Student: The target is an ATPase from Arthrobacter, possibly just one domain of it: MTGNFIASSSIDIDADAERVWTVLTDPSAIKDFMFGTEASTDWTIGGPITWRGTWEGKDYEDKGVILEFEPGKRLVNTHFSPLSGQDDIPENYHTLTWTLEPQDGKTRLTLTQDKNGSPEEAKHAEGMWDSLVKSVKQIAERG

The starting nanobody is: DVQLVESGGGLVQPGGSLRLSCAASESIDKSEPMAWYRQGPGEQRELVAVIIGPLTSKYADSVKGRFTISRDNAKNMVYLLMSNLRPEDTAVYYCNRDGRPPWGQGTQVTVSS

Here is the predicted structure of the unmutated complex.
Amino acid sequence: MTGNFIASSSIDIDADAERVWTVLTDPSAIKDFMFGTEASTDWTIGGPITWRGTWEGKDYEDKGVILEFEPGKRLVNTHFSPLSGQDDIPENYHTLTWTLEPQDGKTRLTLTQDKNGSPEEAKHAEGMWDSLVKSVKQIAERG
Amino acid sequence: DVQLVESGGGLVQPGGSLRLSCAASESIDKSEPMAWYRQGPGEQRELVAVIIGPLTSKYADSVKGRFTISRDNAKNMVYLLMSNLRPEDTAVYYCNRDGRPPWGQGTQVTVSS
Repeated sequence: MTGNFIASSSIDIDADAERVWTVLTDPSAIKDFMFGTEASTDWTIGGPITWRGTWEGKDYEDKGVILEFEPGKRLVNTHFSPLSGQDDIPENYHTLTWTLEPQDGKTRLTLTQDKNGSPEEAKHAEGMWDSLVKSVKQIAERG
Repeated sequence: DVQLVESGGGLVQPGGSLRLSCAASESIDKSEPMAWYRQGPGEQRELVAVIIGPLTSKYADSVKGRFTISRDNAKNMVYLLMSNLRPEDTAVYYCNRDGRPPWGQGTQVTVSS
């Protein structure tokens, strides 16, 4: 997997950027839109973020680093899963970028992910991210 | 009972690509892992890929780097993108939740020149 193709998914959320940011960074909301995984981080730039879950009675831990943290605007983190079977080296980490753009009292959320090996893989990943950003929208719009 | 219907198989040359789809008859909890299995001629059914979370998937060694599993919970769909296909990938591919009956009819993938 050595491609440079970017997967991108955007959605318009009927909530202001502050509300969307709270959802993106709240542990219980993350657990909801991340399929039950438990995120752990203090949001320190350069510091770790981990996601823990269980599968078939065994614990797993995905890991990454916080690269940017701009409340209400932009979050950049990396991600690697040991369950992928790839070596734990920088080349095998994806960078995820979450961007919030205010639009007339609403927010456009864009999620991108790098290092897709082909245009087809990027398009395939966008389907997953479409579902994920829709979950964020649903949480943010619940009073 | 949830019905899972596989589609998207076909005849493809070595090095080619296919995208398999799995349609569920009703919503499946997003925290429940979904998987693709395959069964080649005269072989037992084997796990190919499982999606555990949006960033967390596991693959059989024989398909790592070539296959990608994903799901769209809003559409009750699971997908398998297969790239750089080899004759050894020839099999009937099945979508399943827990690796137990009932199984769907599957979708045939044949990799041959």

All structures and binding effects here are computed predictions, not measurements.

The first trial is P33D+L55S+S57Q. What do those binder residues touch, and what happens?

Tutor: Pro33 in CDR1 rests on the target's Trp55. In CDR2, Leu55 meets target His79 and Trp129, while Ser57 grazes target Leu83 and Ser84. The variant is a much poorer predicted binder than the start and cannot be placed reliably. Making two nonpolar contacts polar may be responsible, but no substitution is isolated.

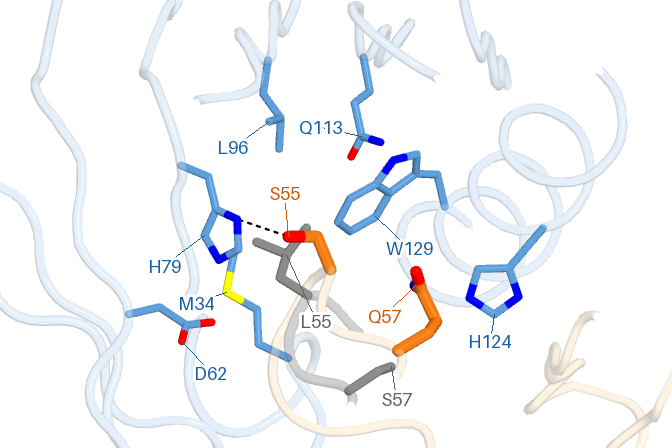
L55S+S57Q is shown with old side chains gray, new ones orange, and target residues, including His79, His124 and Trp129, blue. In every panel, a dashed line is a polar contact in that particular model; the description keeps to bonds found in a majority of the models.

Student: What about I52P+G53S+T56S, all in CDR2?

Tutor: Binder Ile52 lies against target Trp55 and Tyr60, Gly53 brushes target Phe35, and Thr56 touches target Tyr60 and hydrogen-bonds to target Asp62. This is also a far poorer predicted binder, with no dependable pose. Adding proline and removing glycine could distort the loop.

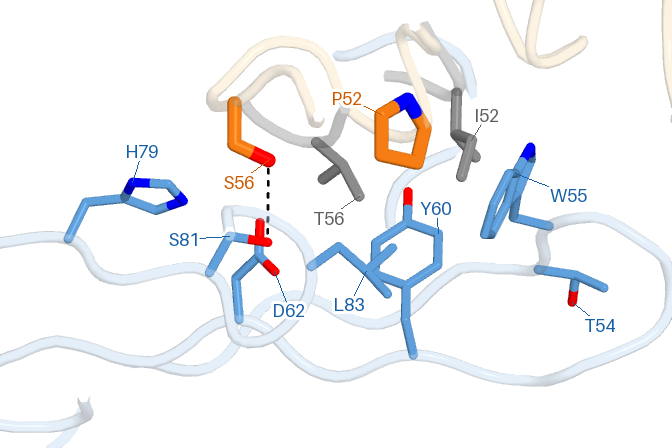
I52P+T56S appears with target Trp55, Tyr60 and Asp62.

Student: And P33E alone, replacing the proline against target Trp55?

Tutor: It gives a poorer predicted binder. The new contacts are uncertain, but a carboxylate is probably an unsuitable neighbor for that aromatic ring.

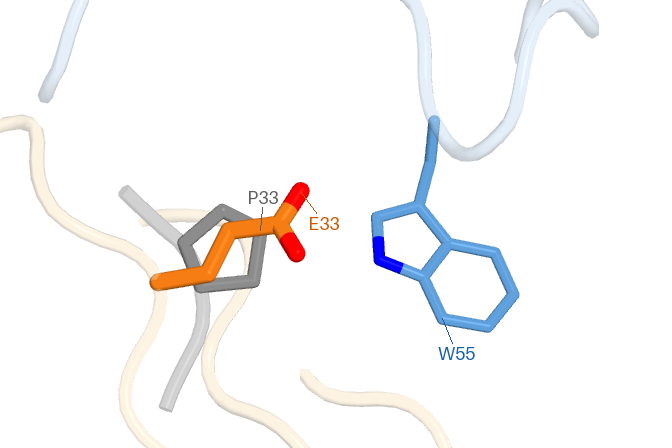
P33E is drawn beside target Trp55.

Student: How does K30F+L55S fare?

Tutor: Binder Lys30 in CDR1 forms a salt bridge with target Asp32, hydrogen-bonds to its backbone and touches target Phe35. Binder Leu55 sits against target His79 and Trp129. Replacing both yields a much poorer predicted binder. No reliable pose emerges, plausibly because a charge pair and a hydrophobic contact disappear together.

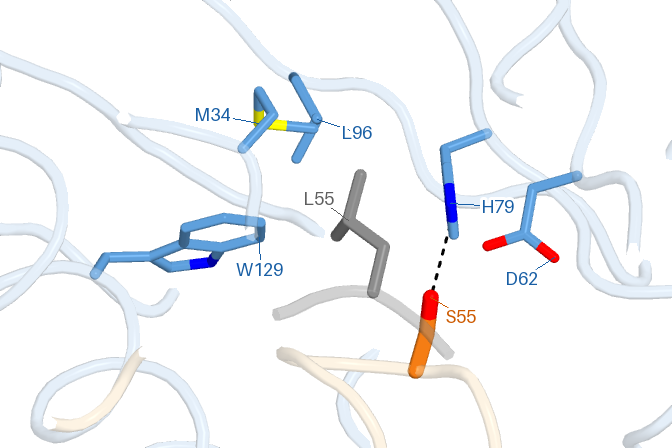
L55S is shown with target Met34, His79 and Trp129.

Student: K30R+I51A+L55I changes those two positions again, plus another.

Tutor: The other is binder Ile51 in CDR2, which touches target Met128. The result is about as good a predicted binder as the start, which remains the running best. Arg30 keeps lysine's contacts, and Ile55 meets target Met34, Trp51, His79 and Trp129. Ala51 has no steady partner, and binder Pro54 and Arg71 each lose a contact. Preserving charge and hydrophobicity may let gains and losses balance.

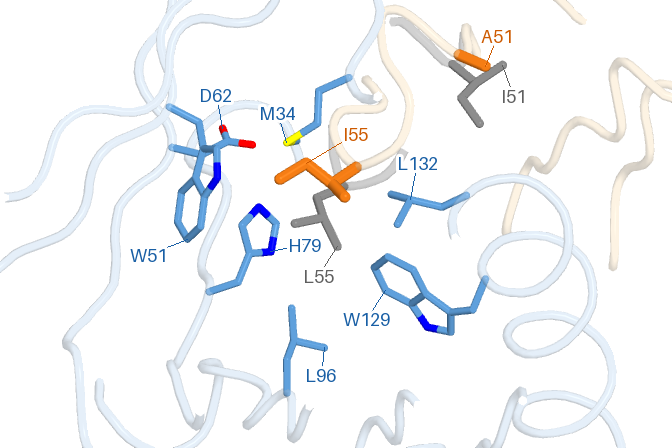
I51A+L55I appears with target Met34, Trp51, His79 and Trp129.

Student: What does G53P do by itself?

Tutor: Binder Gly53 only skims target Phe35, yet proline there makes a far poorer predicted binder, with no trustworthy placement. Glycine allows backbone angles that proline cannot adopt, so this position probably matters for the shape of CDR2.

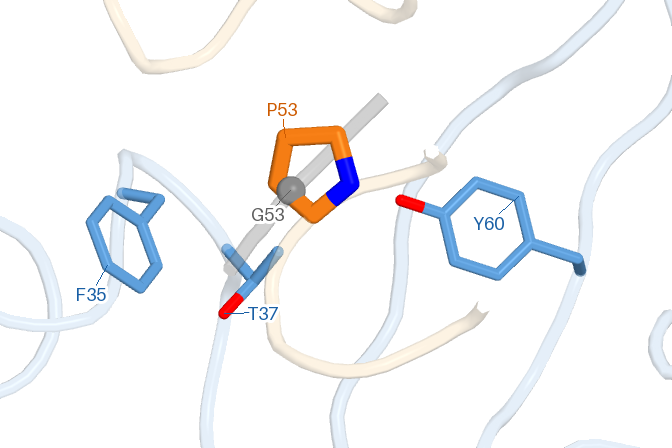
G53P is drawn with target Phe35, Thr37 and Tyr60.

Student: And I52L+G53A+P54L?

Tutor: Binder Ile52 contacts target Trp55 and Tyr60, Gly53 is near target Phe35, and Pro54 nestles against target Met34, Phe35 and Leu132. The variant is a much poorer predicted binder, and its pose is unresolved. The replacements are all nonpolar, so lost loop geometry or excess bulk seems a likely cause.

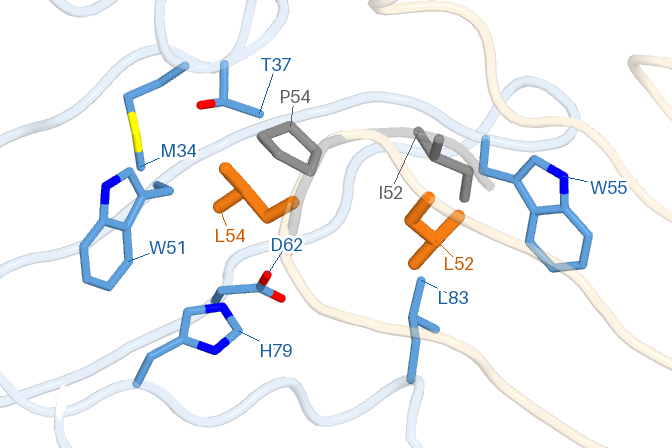
I52L+P54L is shown with target Met34, Trp51 and Trp55.

Student: K30D+L55T alters the lysine paired with target Asp32 and the leucine against target His79 and Trp129. What follows?

Tutor: A far poorer predicted binder, again without a reliable pose. Aspartate could repel target Asp32, and threonine offers less hydrophobic surface than leucine. Either or both may contribute.

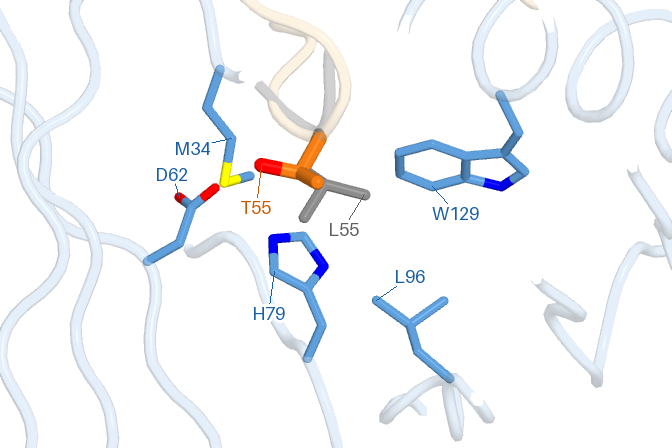
L55T appears with target His79, Leu96 and Trp129.

Student: What about S31N+P54L+L55P?

Tutor: Binder Ser31 in CDR1 lightly touches target Phe35, while Pro54 and Leu55 together cover target Met34, Phe35, His79, Trp129 and Leu132. This trial produces a much poorer predicted binder whose contacts cannot be assigned. Moving the proline along by one position may bend CDR2 away from that patch.

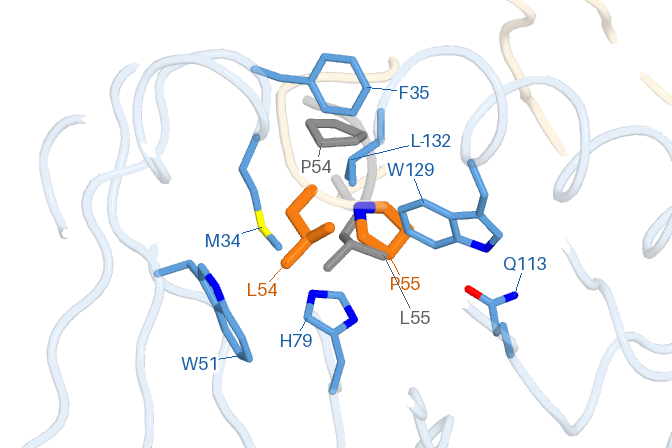
P54L+L55P is drawn with target Met34, Phe35, His79 and Trp129.

Student: How does I52L+L55M compare?

Tutor: Binder Ile52 starts against target Trp55 and Tyr60, and Leu55 against target His79 and Trp129. The pair makes a better predicted binder, which becomes the running best. Both positions keep their partners, and Met55 also reaches target His94, Leu96 and Gln113. Elsewhere, binder Ala74 and Asp98 gain hydrogen bonds to target Ser131 and Trp55 respectively, although Asp98 nears the like-charged target Glu56 and binder Lys30 loses its bond to the target backbone. Flexible methionine may fill the pocket more fully, but its effect is not separated from leucine's.

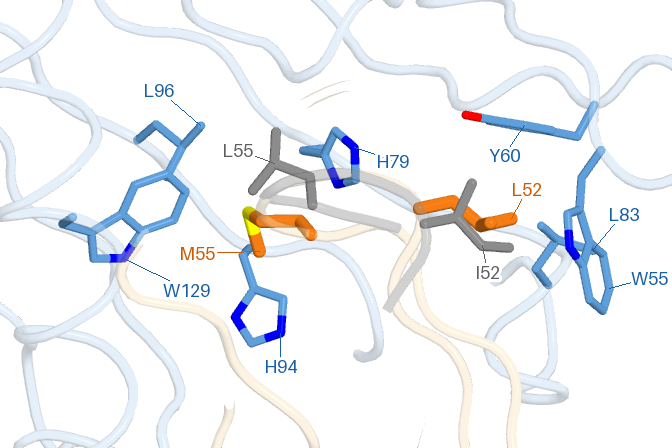
I52L+L55M is shown with target Trp55, Tyr60, His79, Leu96 and Trp129.

Student: With those carried forward, what does S31I+E32N+P33S do in CDR1?

Tutor: Binder Ser31 grazes target Phe35 and Gly36, Glu32 has no stable contact, and Pro33 rests on target Trp55. This is a better predicted binder, and all three substitutions are kept. Asn32 hydrogen-bonds to the backbone of target Phe35 and to target Thr37 and Tyr60. Ser33 still meets target Trp55, while Ile31 makes little contact. Binder Tyr37 gains a hydrogen bond to target Glu56, Met55 trades target His94 for Trp51, and binder Lys30 loses some contacts. The asparagine network is a plausible explanation, perhaps helped by a freer backbone at position 33.

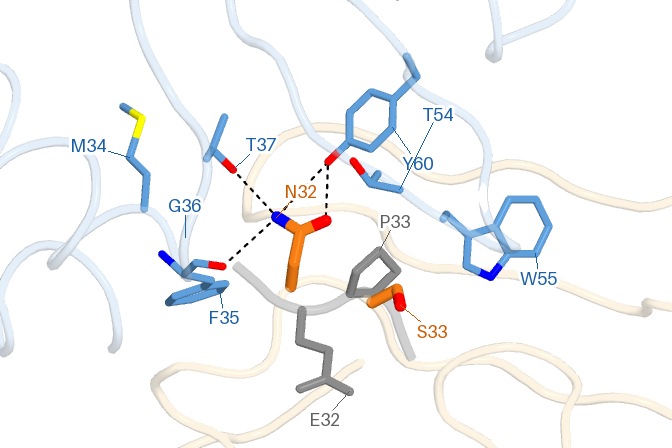
E32N+P33S appears with target Phe35, Thr37, Trp55 and Tyr60, with the old binder overlaid on the new pose.

Student: What happens with S33G+P54V+T56D?

Tutor: Binder Ser33 touches target Trp55, and Pro54 contacts target Met34, Phe35, Met128, Trp129 and Leu132. Binder Thr56 hydrogen-bonds to target Asp62 and lies against Ser81 and Leu83. The outcome is a much poorer predicted binder than the running best. Val54 retains proline's partners, but Gly33 hardly reaches the tryptophan, and Asp56, though bonded to target Ser81, sits close to Asp62. Framework contacts with target His124 and Met128 also drop away. Charge repulsion and looser loops may share the blame.

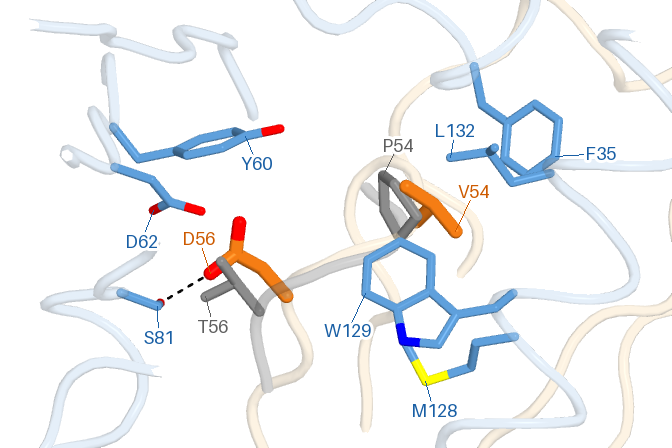
P54V+T56D is drawn with target Phe35, Asp62, Ser81 and Trp129.

Student: And V50N alone?

Tutor: Binder Val50 in CDR2 leans on target Trp55. With asparagine, the design is a poorer predicted binder. Asn50 still touches the ring, but binder Ser33 no longer does. Despite new contacts elsewhere with target His124 and Phe35, the result suggests that this spot favors a nonpolar side chain.

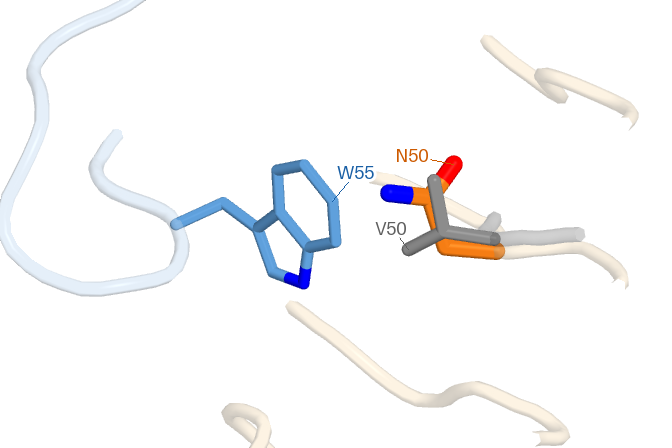
V50N is shown beside target Trp55.

Student: What about S57E?

Tutor: Binder Ser57 in CDR2 only brushes target Leu83 and Ser84. Glutamate gives a better predicted binder and joins the running best. It lies against target His124 and hydrogen-bonds to it, while binder Ser70 loses contact with that histidine and binder Asn73 shifts from target Ser131 to Phe35. The longer side chain probably helps by reaching a polar partner that serine cannot.

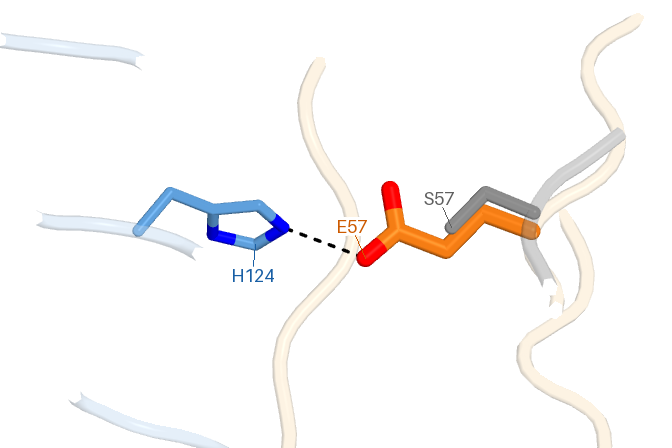
S57E appears beside target His124.

Student: How does L52I+G53R+T56I fare on that background?

Tutor: Binder Leu52 meets target Trp55 and Tyr60, Gly53 skims target Met34, Phe35, Thr37 and Tyr60, and Thr56 bonds to target Asp62. The design is a far poorer predicted binder and has no dependable placement. Arginine may be too large for glycine's space, and isoleucine lacks threonine's hydrogen-bonding hydroxyl.

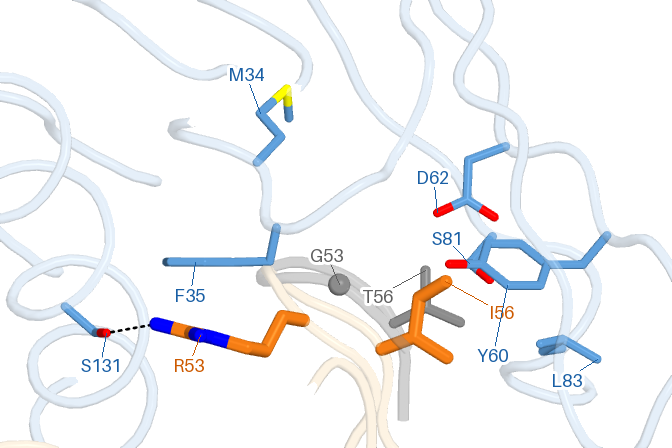
G53R+T56I is drawn with target Phe35, Tyr60 and Asp62.

Student: S33P+L52I restores two starting residues. What does that do?

Tutor: Binder Ser33 and Leu52 both touch target Trp55, and Leu52 also meets target Tyr60. Reverting them makes a much poorer predicted binder. Those contacts survive, and Ile52 adds target Leu83, but binder Asn32 loses its hydrogen bonds to the backbone of target Phe35, and Pro54 loses target Met128. Proline may restrict the neighboring asparagine, though the isoleucine could matter too.

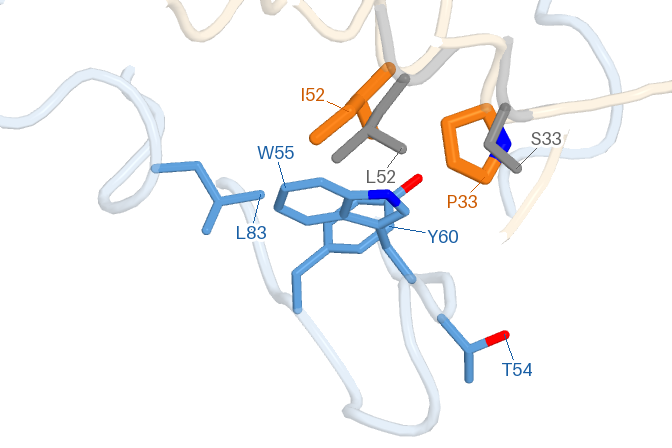
S33P+L52I is shown with target Trp55, Tyr60 and Leu83.

Student: And L52Y+E57F+R97Y?

Tutor: Binder Leu52 sits against target Trp55 and Tyr60, Glu57 bonds to target His124, and Arg97 in CDR3 grazes target Trp55. Together these substitutions give a far poorer predicted binder. Tyr52 contacts target Tyr60 and Leu83 but leaves Trp55. Phe57 touches target His124 and Met128 without the hydrogen bond, and Tyr97 remains peripheral. Binder Asp98 also loses its bond to the backbone of target Glu56. Aromatic bulk apparently cannot replace these specific interactions.

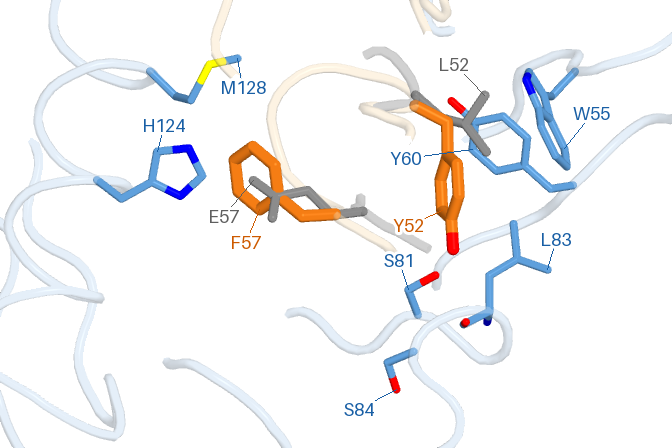
L52Y+E57F appears with target Trp55, Tyr60, His124 and Met128.

Student: Which design is best overall?

Tutor: The one carrying S31I+E32N+P33S+I52L+L55M+S57E. It is a much better predicted binder than the start, with a confidently modelled interface.

Its sequence is: DVQLVESGGGLVQPGGSLRLSCAASESIDKINSMAWYRQGPGEQRELVAVILGPMTEKYADSVKGRFTISRDNAKNMVYLLMSNLRPEDTAVYYCNRDGRPPWGQGTQVTVSS

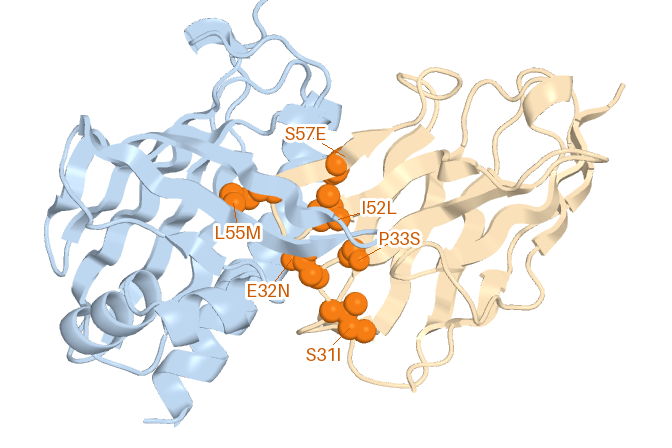
The whole final complex is shown with the target pale blue, the binder pale orange and the side chains that differ from the start as orange spheres.

Student: So what does this target want from a binder?

Tutor: The predictions favor a CDR2 with a well-fitted hydrophobic center: Val50 and Leu52 against target Trp55, Pro54 against target Met34, Phe35 and the helix bearing Trp129, and a sizable nonpolar side chain such as Met55 among target Trp51, His79 and Trp129. Binder Gly53 probably preserves the loop's shape.

Around that center, they favor matched polar partners: a positive residue at binder position 30 for target Asp32, Asn32 for target Thr37, Tyr60 and the Phe35 backbone, Thr56 for target Asp62, and Glu57 for target His124. Serine suits binder position 33, beside the asparagine.

They disfavor glutamate at binder position 33, asparagine at 50 and proline at 53. Combined substitutions also suggest avoiding negative charge at 30 or 56, small polar residues at 55, aromatic bulk at 52 and 57, and any replacement of the binder's Gly53 or Pro54.